Side-chain changes in a minibinder against a Marivirga protein

The target was an NlpE N-terminal domain-containing protein from Marivirga, or possibly one domain of it: MKNLFLIFCFFSLAATCQDQNSTSVDSKENPCPPDVICTMEFRVLKLQIVDQSGSPVQLDSYYTEFSDFNVTIDEELTQLEEGNYPVATDGEMDSVDFEGKVVTFIGIKNGSKIVEHKMVIGKDCCHIILVEGEQKITI

The starting design was a 67-residue minibinder: QPYYHPVLITEVIYEGNRYLAKLYRFIDKKKEKYGLILEKLSGKEDNQKETAKKIKEELIEIVKKLN

In silico complex, binder last:
């Protein structure tokens, strides 16, 4: 294994009833009650890619460009059907605004970017949501 | 609060590039499995898919040794 340096960032997620509504947490940036209860879902926002004959398109690799970073999502985490690719998951909740952020899905085949697809991804109090953009494209 | 949480979040420096790695653990068909979400924060062009696989393997080893 090569030069792998770990900068440990441990965090504890604690949800308590009646957490401070007016604490140091800016309520304008986080309007959600600290005691909100969410469904047991790991949401995946996906993009379906087909060719002109309607057949699924195979990509060699893909990632999603956010303004400050790129995200690669493990296929084992999402297990999508052929021709469907994860754009973002609930793992990106802390990286998006409630109003939404423009992201670009990049799909690569044979060394070329054959997909560059913009979407607007936001969130509610529990999950990421698609604010704008097509979830199925033909190339 | 979202229901699923990573078992490990850490910054990783790999071959000169900085990443934020979020490792998830889940049960699929009675077997424990792991999935990685990798955020490339800075650095030179790389094969992020291959890098993610290598980082995932190392982080799984770390998590298993802590148990």
């Amino acid at each position: 294994m090569k030069n792998l340096f770990l900068i440990f960032c441990f965090f504890s997620l604690a949800a308590t009833c009646q957490d401070q509504n007016s604490t140091s947490v800016d309520s304008k940036e986080n309007p959600c009650p600290p005691d909100v209860i969410c469904t047991m879902e790991f949401r995946v926002l996906k993009l379906q890619i087909v060719d002109q004959s309607g057949s699924p398109v195979q990509l060699d690799s893909y990632y999603t460009e956010f303004s400050d970073f790129n995200v690669t999502i493990d296929e084992e985490l999402t297990q999508l059907e052929e021709g469907n690719y994860p754009v973002a998951t609930d793992g990106e909740m802390d990286s998006v605004d409630f109003e939404g952020k423009v992201v670009t899905f990049i799909g690569i085949k044979n060394g070329s970017k054959i997909v560059e697809h913009k979407m607007v991804i936001g969130k509610d109090c529990c999950h990421i949501i698609l604010v704008e953009g097509e979830q199925k494209i033909t190339i | 609060q979202p229901y699923y949480h990573p078992v490990l979040i850490t910054e990783v420096i790999y071959e000169g590039n900085r990443y934020l790695a979020k490792l998830y653990r889940f049960i699929d068909k009675k077997k424990e499995k792991y999935g990685l979400i990798l955020e490339k924060l800075s650095g030179k062009e790389d094969n992020q898919k291959e890098t993610a696989k290598k980082i995932k393997e190392e982080l799984i080893e770390i998590v298993k040794k802590l148990n």

Every structure and outcome here was computed, and none was measured in a laboratory.

In the starting model, the binder's first strand paired with the target's backbone at Phe5 and Ile7, and its third strand did so at Asn70, Thr72 and Asp74. Binder Tyr24, Phe26 and Ile37 gathered around target Leu77, while binder Tyr3 and Tyr4 rested on target Met40 and Phe42. The binder's helix reached target residues including Asp60, Thr72 and Asp74. Each variant was made from, and compared with, the best design so far, called the parent sequence.

1. Ile13→Glu changed a residue in the binder's first strand whose backbone hydrogen-bonded to that of target Phe5. The variant's predicted engagement with the target intensified, and it became the parent sequence. Glu13 made the same backbone bond and nothing new, so the contacts did not explain the gain. A polar side chain may simply have suited a position where isoleucine found nothing to pack against.

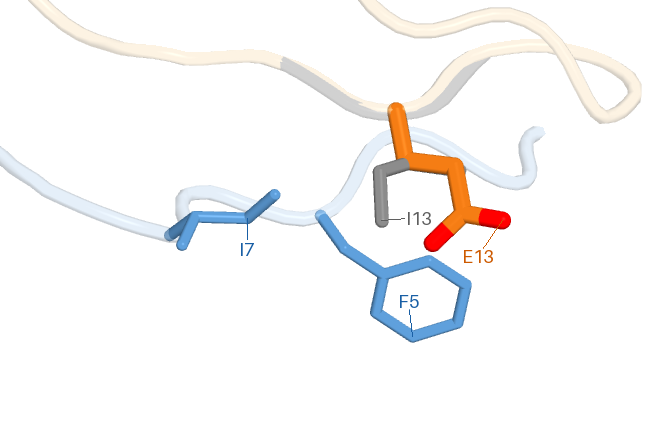
Ile13→Glu near target Phe5 and Ile7, with the old side chain in gray, the new one in orange and target residues in blue. The close-ups each come from a single predicted structure, whose polar contacts are dashed; the description keeps to bonds found in a majority of the models.

2. Glu39→Val replaced a third-strand residue that lay against target Phe69, close to the like charge of target Glu92. Relative to the parent sequence, the variant was predicted to bind about the same, and it was not kept. Val39 touched target Phe69 and Val71. Removing a repulsion and adding a hydrophobic contact can both help, but here they were apparently minor or offset by some other cost.

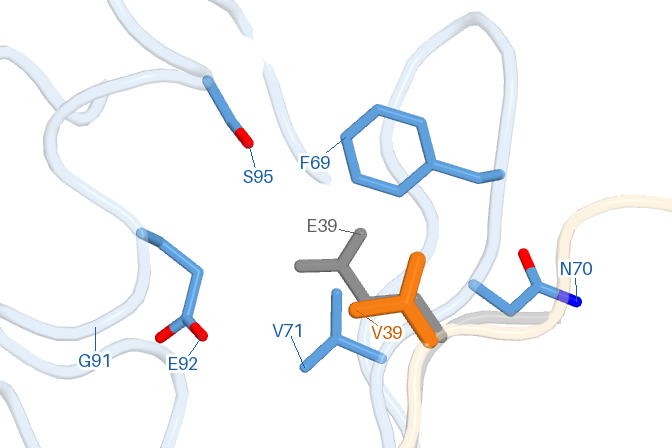
Glu39→Val with target Phe69, Val71 and Glu92 among its neighbors.

3. Lys56→Ile altered a helix residue that leaned on target Asp74 and formed a salt bridge with it. With this change, the binder was predicted to grip the target far worse, so Lys56 stayed. The variant could not be placed reliably on the target, leaving no new contacts to read. Loss of the charge pair was a plausible cause.

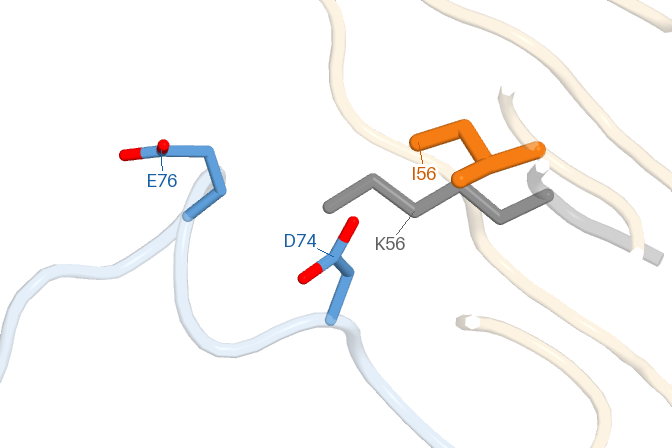
Lys56→Ile beside target Asp74 and Glu76.

4. Ile37→Met exchanged a third-strand side chain that nestled against target Ile73 and Leu77. The modelled interaction was severely undermined, and the change was dropped. No dependable arrangement of the complex emerged. Methionine is also hydrophobic, but it is longer, more flexible and unbranched, which suggested that shape mattered at this spot.

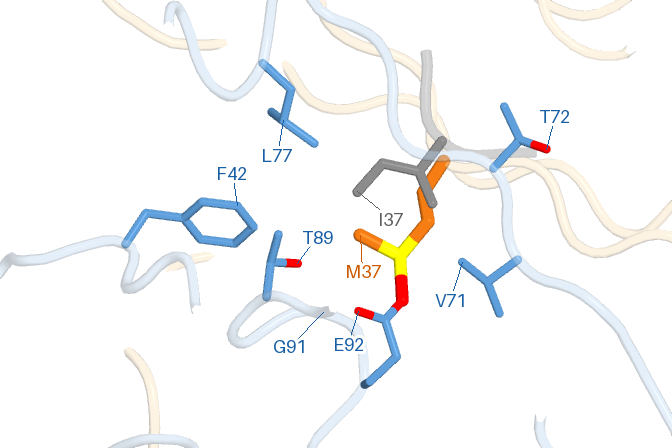
Ile37→Met amid target Phe42, Val71, Leu77 and Thr89.

5. Glu13→Asp shortened the first-strand residue whose backbone paired with target Phe5. In the prediction, this variant looked like a wash, and Glu13 remained. The binder shifted on the target, and Asp13 held no lasting contact. That both acids served about equally fitted the idea that charge or polarity counted for more here than a particular side-chain contact.

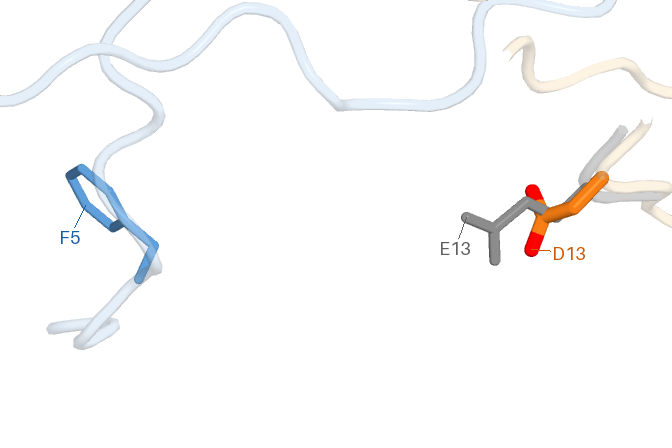
Glu13→Asp next to target Phe5.

6. Lys49→Gly removed a helix side chain that hydrogen-bonded to the backbone of target Asp60 and lay against target Ser61. Predicted engagement faded sharply, and the parent sequence was retained. Gly49 had no persistent contact with the target. The lost contacts probably contributed, and so might glycine's tendency to destabilize helices; this variant could not separate the two effects.

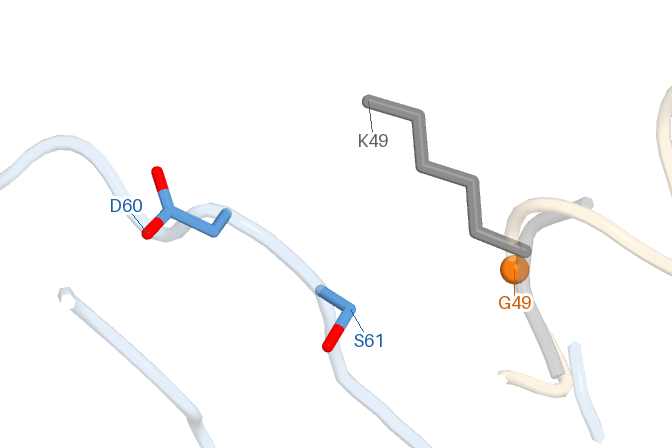
Lys49→Gly beside target Asp60 and Ser61.

7. Lys33→Arg changed a third-strand residue that only grazed target Glu76. Relative to the parent sequence, predicted binding was about the same, so Lys33 stayed. Arg33 hydrogen-bonded to the backbone of target Glu76 and touched target Gln79, while binder Phe26 traded its contact with target Leu77 for one with target Phe42. The interface seemed to have rearranged without a net benefit.

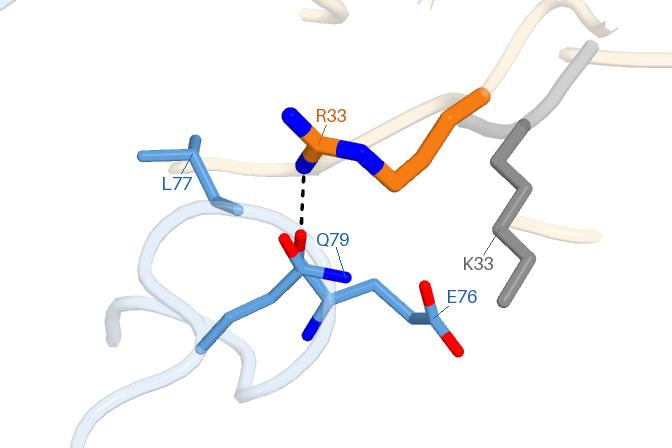
Lys33→Arg with target Glu76, Leu77 and Gln79.

8. Lys56→Met put a neutral chain of similar length in place of the helix lysine that was salt-bridged to target Asp74. The binder's computed grip was far worse, and the change was discarded. Met56 still lay against Asp74, but the salt bridge was gone, as was a hydrogen bond from the backbone of binder Leu36 to that aspartate. A new salt bridge between binder Lys33 and target Glu76 did not compensate. Together with the isoleucine variant, this pointed to a need for positive charge at position 56.

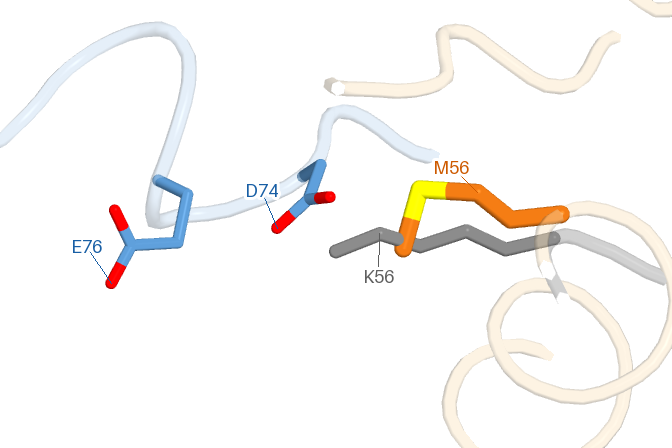
Lys56→Met beside target Asp74 and Glu76.

9. Ile9→Lys placed a charge in the first strand, where isoleucine had only brushed target Phe8. Due to this change, the predicted interaction was reinforced, and Lys9 joined Glu13 in the parent sequence. Lys9 formed a salt bridge with target Asp94, and the binder settled into a shifted position. Binder Gln1 now lay against target Phe42 and hydrogen-bonded to its backbone, and binder Tyr4 bonded to the backbone of target Leu77. The gain likely came from the new charge pair and the repositioning that accompanied it.

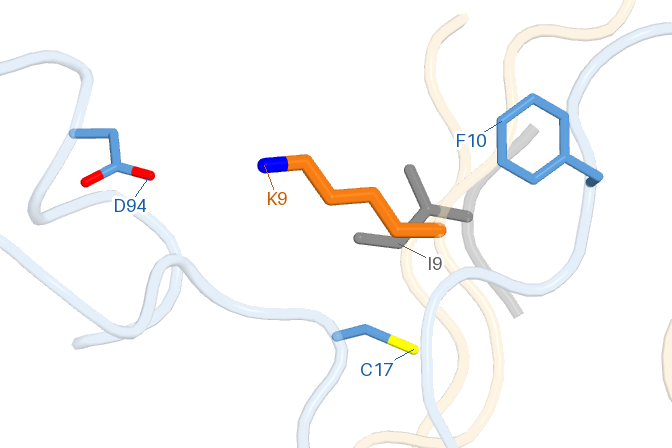
Ile9→Lys with target Phe10, Cys17 and Asp94.

10. Ile37→Val trimmed one carbon from the third-strand residue touching target Ile73 and Leu77. The variant looked like a step backward in the prediction and was set aside. Val37 still met Ile73 but no longer reached Leu77, and binder Gln1 stopped packing against target Phe42. Since valine kept the branching and methionine offered length, the position appeared to need isoleucine's combination of the two.

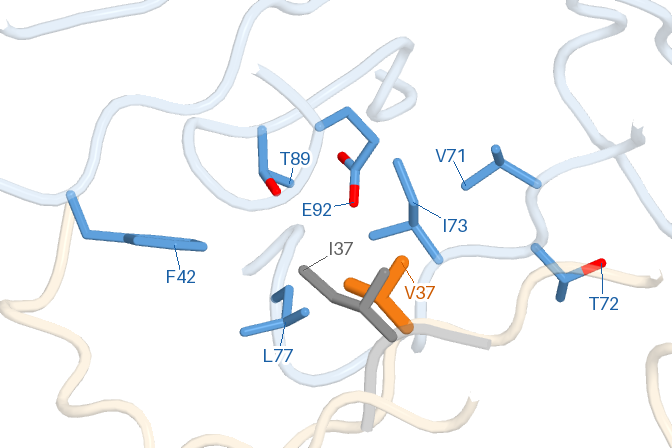
Ile37→Val amid target Phe42, Val71, Ile73 and Leu77.

11. Lys54→Glu reversed the charge of a helix residue that had no regular partner on the target. Engagement was predicted to remain steady, and the change was not carried forward. Glu54 found no partner either, so its charge was probably too far from the target to matter.

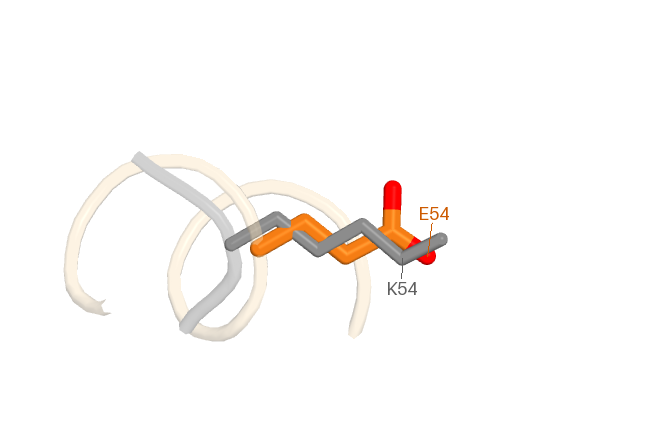
Lys54→Glu, with no target residue close enough to be drawn.

12. Phe26→Leu replaced a second-strand aromatic ring that rested on target Glu76 and Leu77. Relative to the parent sequence, the variant was predicted to bind far worse, and Phe26 was kept. Leu26 made no stable contact, and binder Gln1 lost its hold on target Phe42, although binder Lys33 gained a salt bridge with target Glu76. Leucine presumably lacked the reach and broad face needed to cover this patch.

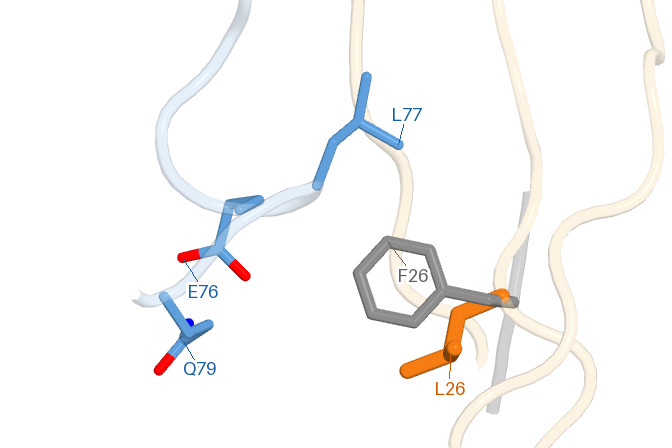
Phe26→Leu near target Glu76, Leu77 and Gln79.

13. Glu15→His changed a binder loop residue that made no lasting contact with the target. With histidine there, the binder was expected to grip about as well as before, and the parent sequence stood. His15 also stayed unengaged, which likely explained the indifference.

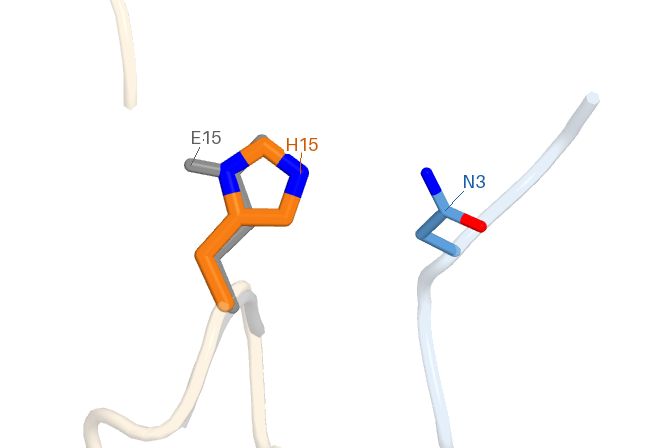
Glu15→His near target Asn3.

14. Leu66→Val put a smaller side chain near the end of the binder's helix, where leucine had no consistent target contact. The modelled interaction was undisturbed, and Leu66 remained. Val66 made no consistent contact either, suggesting that the interface depended little on this side chain.

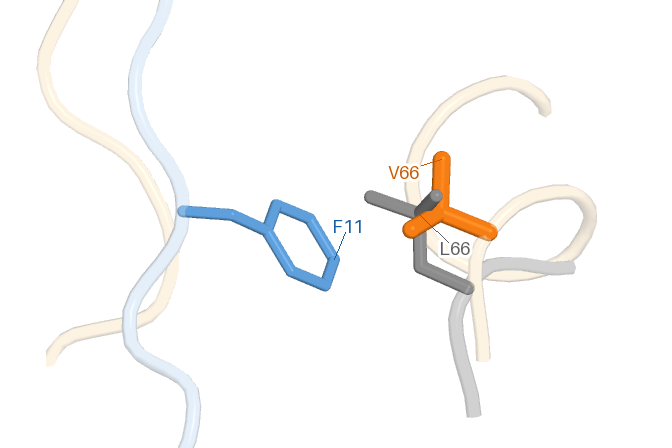
Leu66→Val near target Phe11.

15. Glu11→Ile altered a first-strand residue that had paired with the backbone of target Ile7 in the starting design but had no firm contact in the parent sequence. The variant looked like a step backward in predicted binding and was not adopted. Ile11 only skimmed target Leu6, Ile7 and Phe8. Binder Pro2 and Tyr4 picked up contacts with target Met93 and Glu41, respectively, but binder Gln1 let go of target Phe42, and Tyr4 lost its hydrogen bond to target Leu77. The added hydrophobic surface seemed to gain little locally while unsettling better contacts elsewhere.

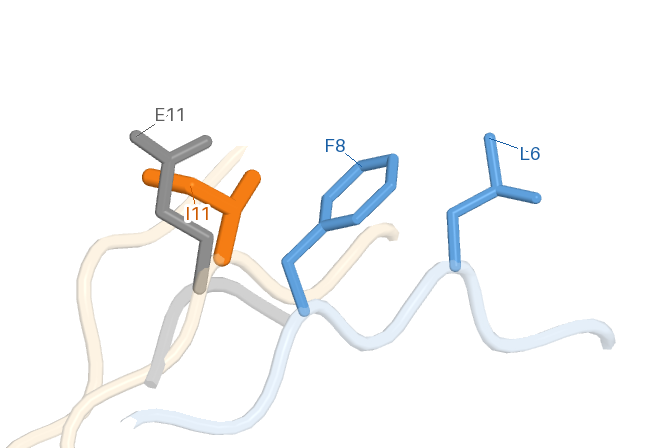
Glu11→Ile beside target Leu6 and Phe8.

16. Ala52→Phe introduced a large ring on the helix, where alanine had only lightly touched target Thr72. Predicted engagement intensified greatly, and the variant became the parent sequence. Phe52 lay across target Thr72 and Asp74. In addition, binder Glu39 met target Val71, and binder Gln48 hydrogen-bonded to the backbone of target Tyr62. The ring probably filled a gap between the binder's helix and the target's strand, where even polar residues offer carbon atoms to pack against.

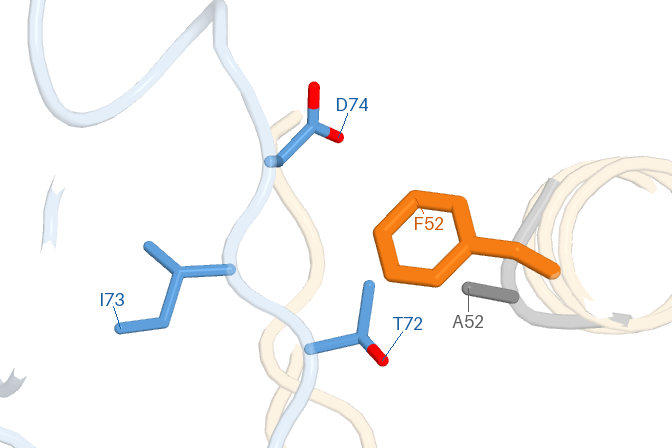
Ala52→Phe with target Thr72, Ile73 and Asp74.

The best design overall carried Ile9→Lys + Ile13→Glu + Ala52→Phe: QPYYHPVLKTEVEYEGNRYLAKLYRFIDKKKEKYGLILEKLSGKEDNQKETFKKIKEELIEIVKKLN

Its interface was modelled with confidence, and it was predicted to bind far better than the starting design.

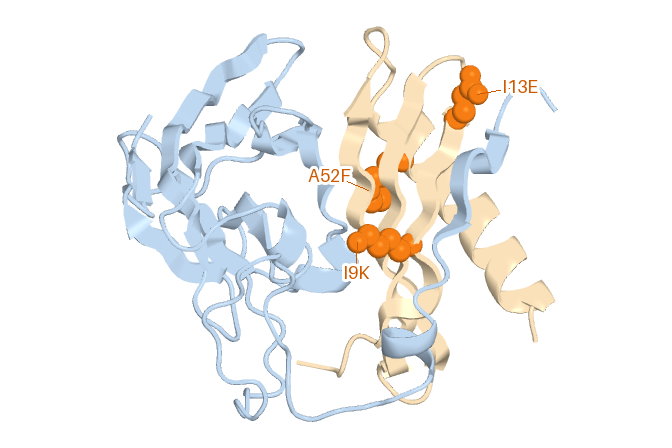
The whole final complex, with the target in pale blue, the binder in pale orange and the side chains that differ from the start as orange spheres.

Against this target, the predictions favored a binder that paired its first and third strands with the target's backbone and supported that pairing with well-fitted side chains. Around target Leu77, they preferred an aromatic ring at binder position 26 and isoleucine at 37. On the binder's helix, they favored lysine at 49 to reach the backbone of target Asp60, phenylalanine at 52 over target Thr72 and Asp74, and a positive charge at 56 to pair with Asp74. In the first strand, they favored lysine at 9, facing target Asp94, and an acidic residue at 13.

The changes to avoid, by the same predictions, were neutral hydrophobic residues at 56, glycine at 49, leucine at 26, methionine or valine at 37, and isoleucine at 11. The substitutions tried at binder positions 15, 33, 39, 54 and 66 made little difference, even where they added contacts.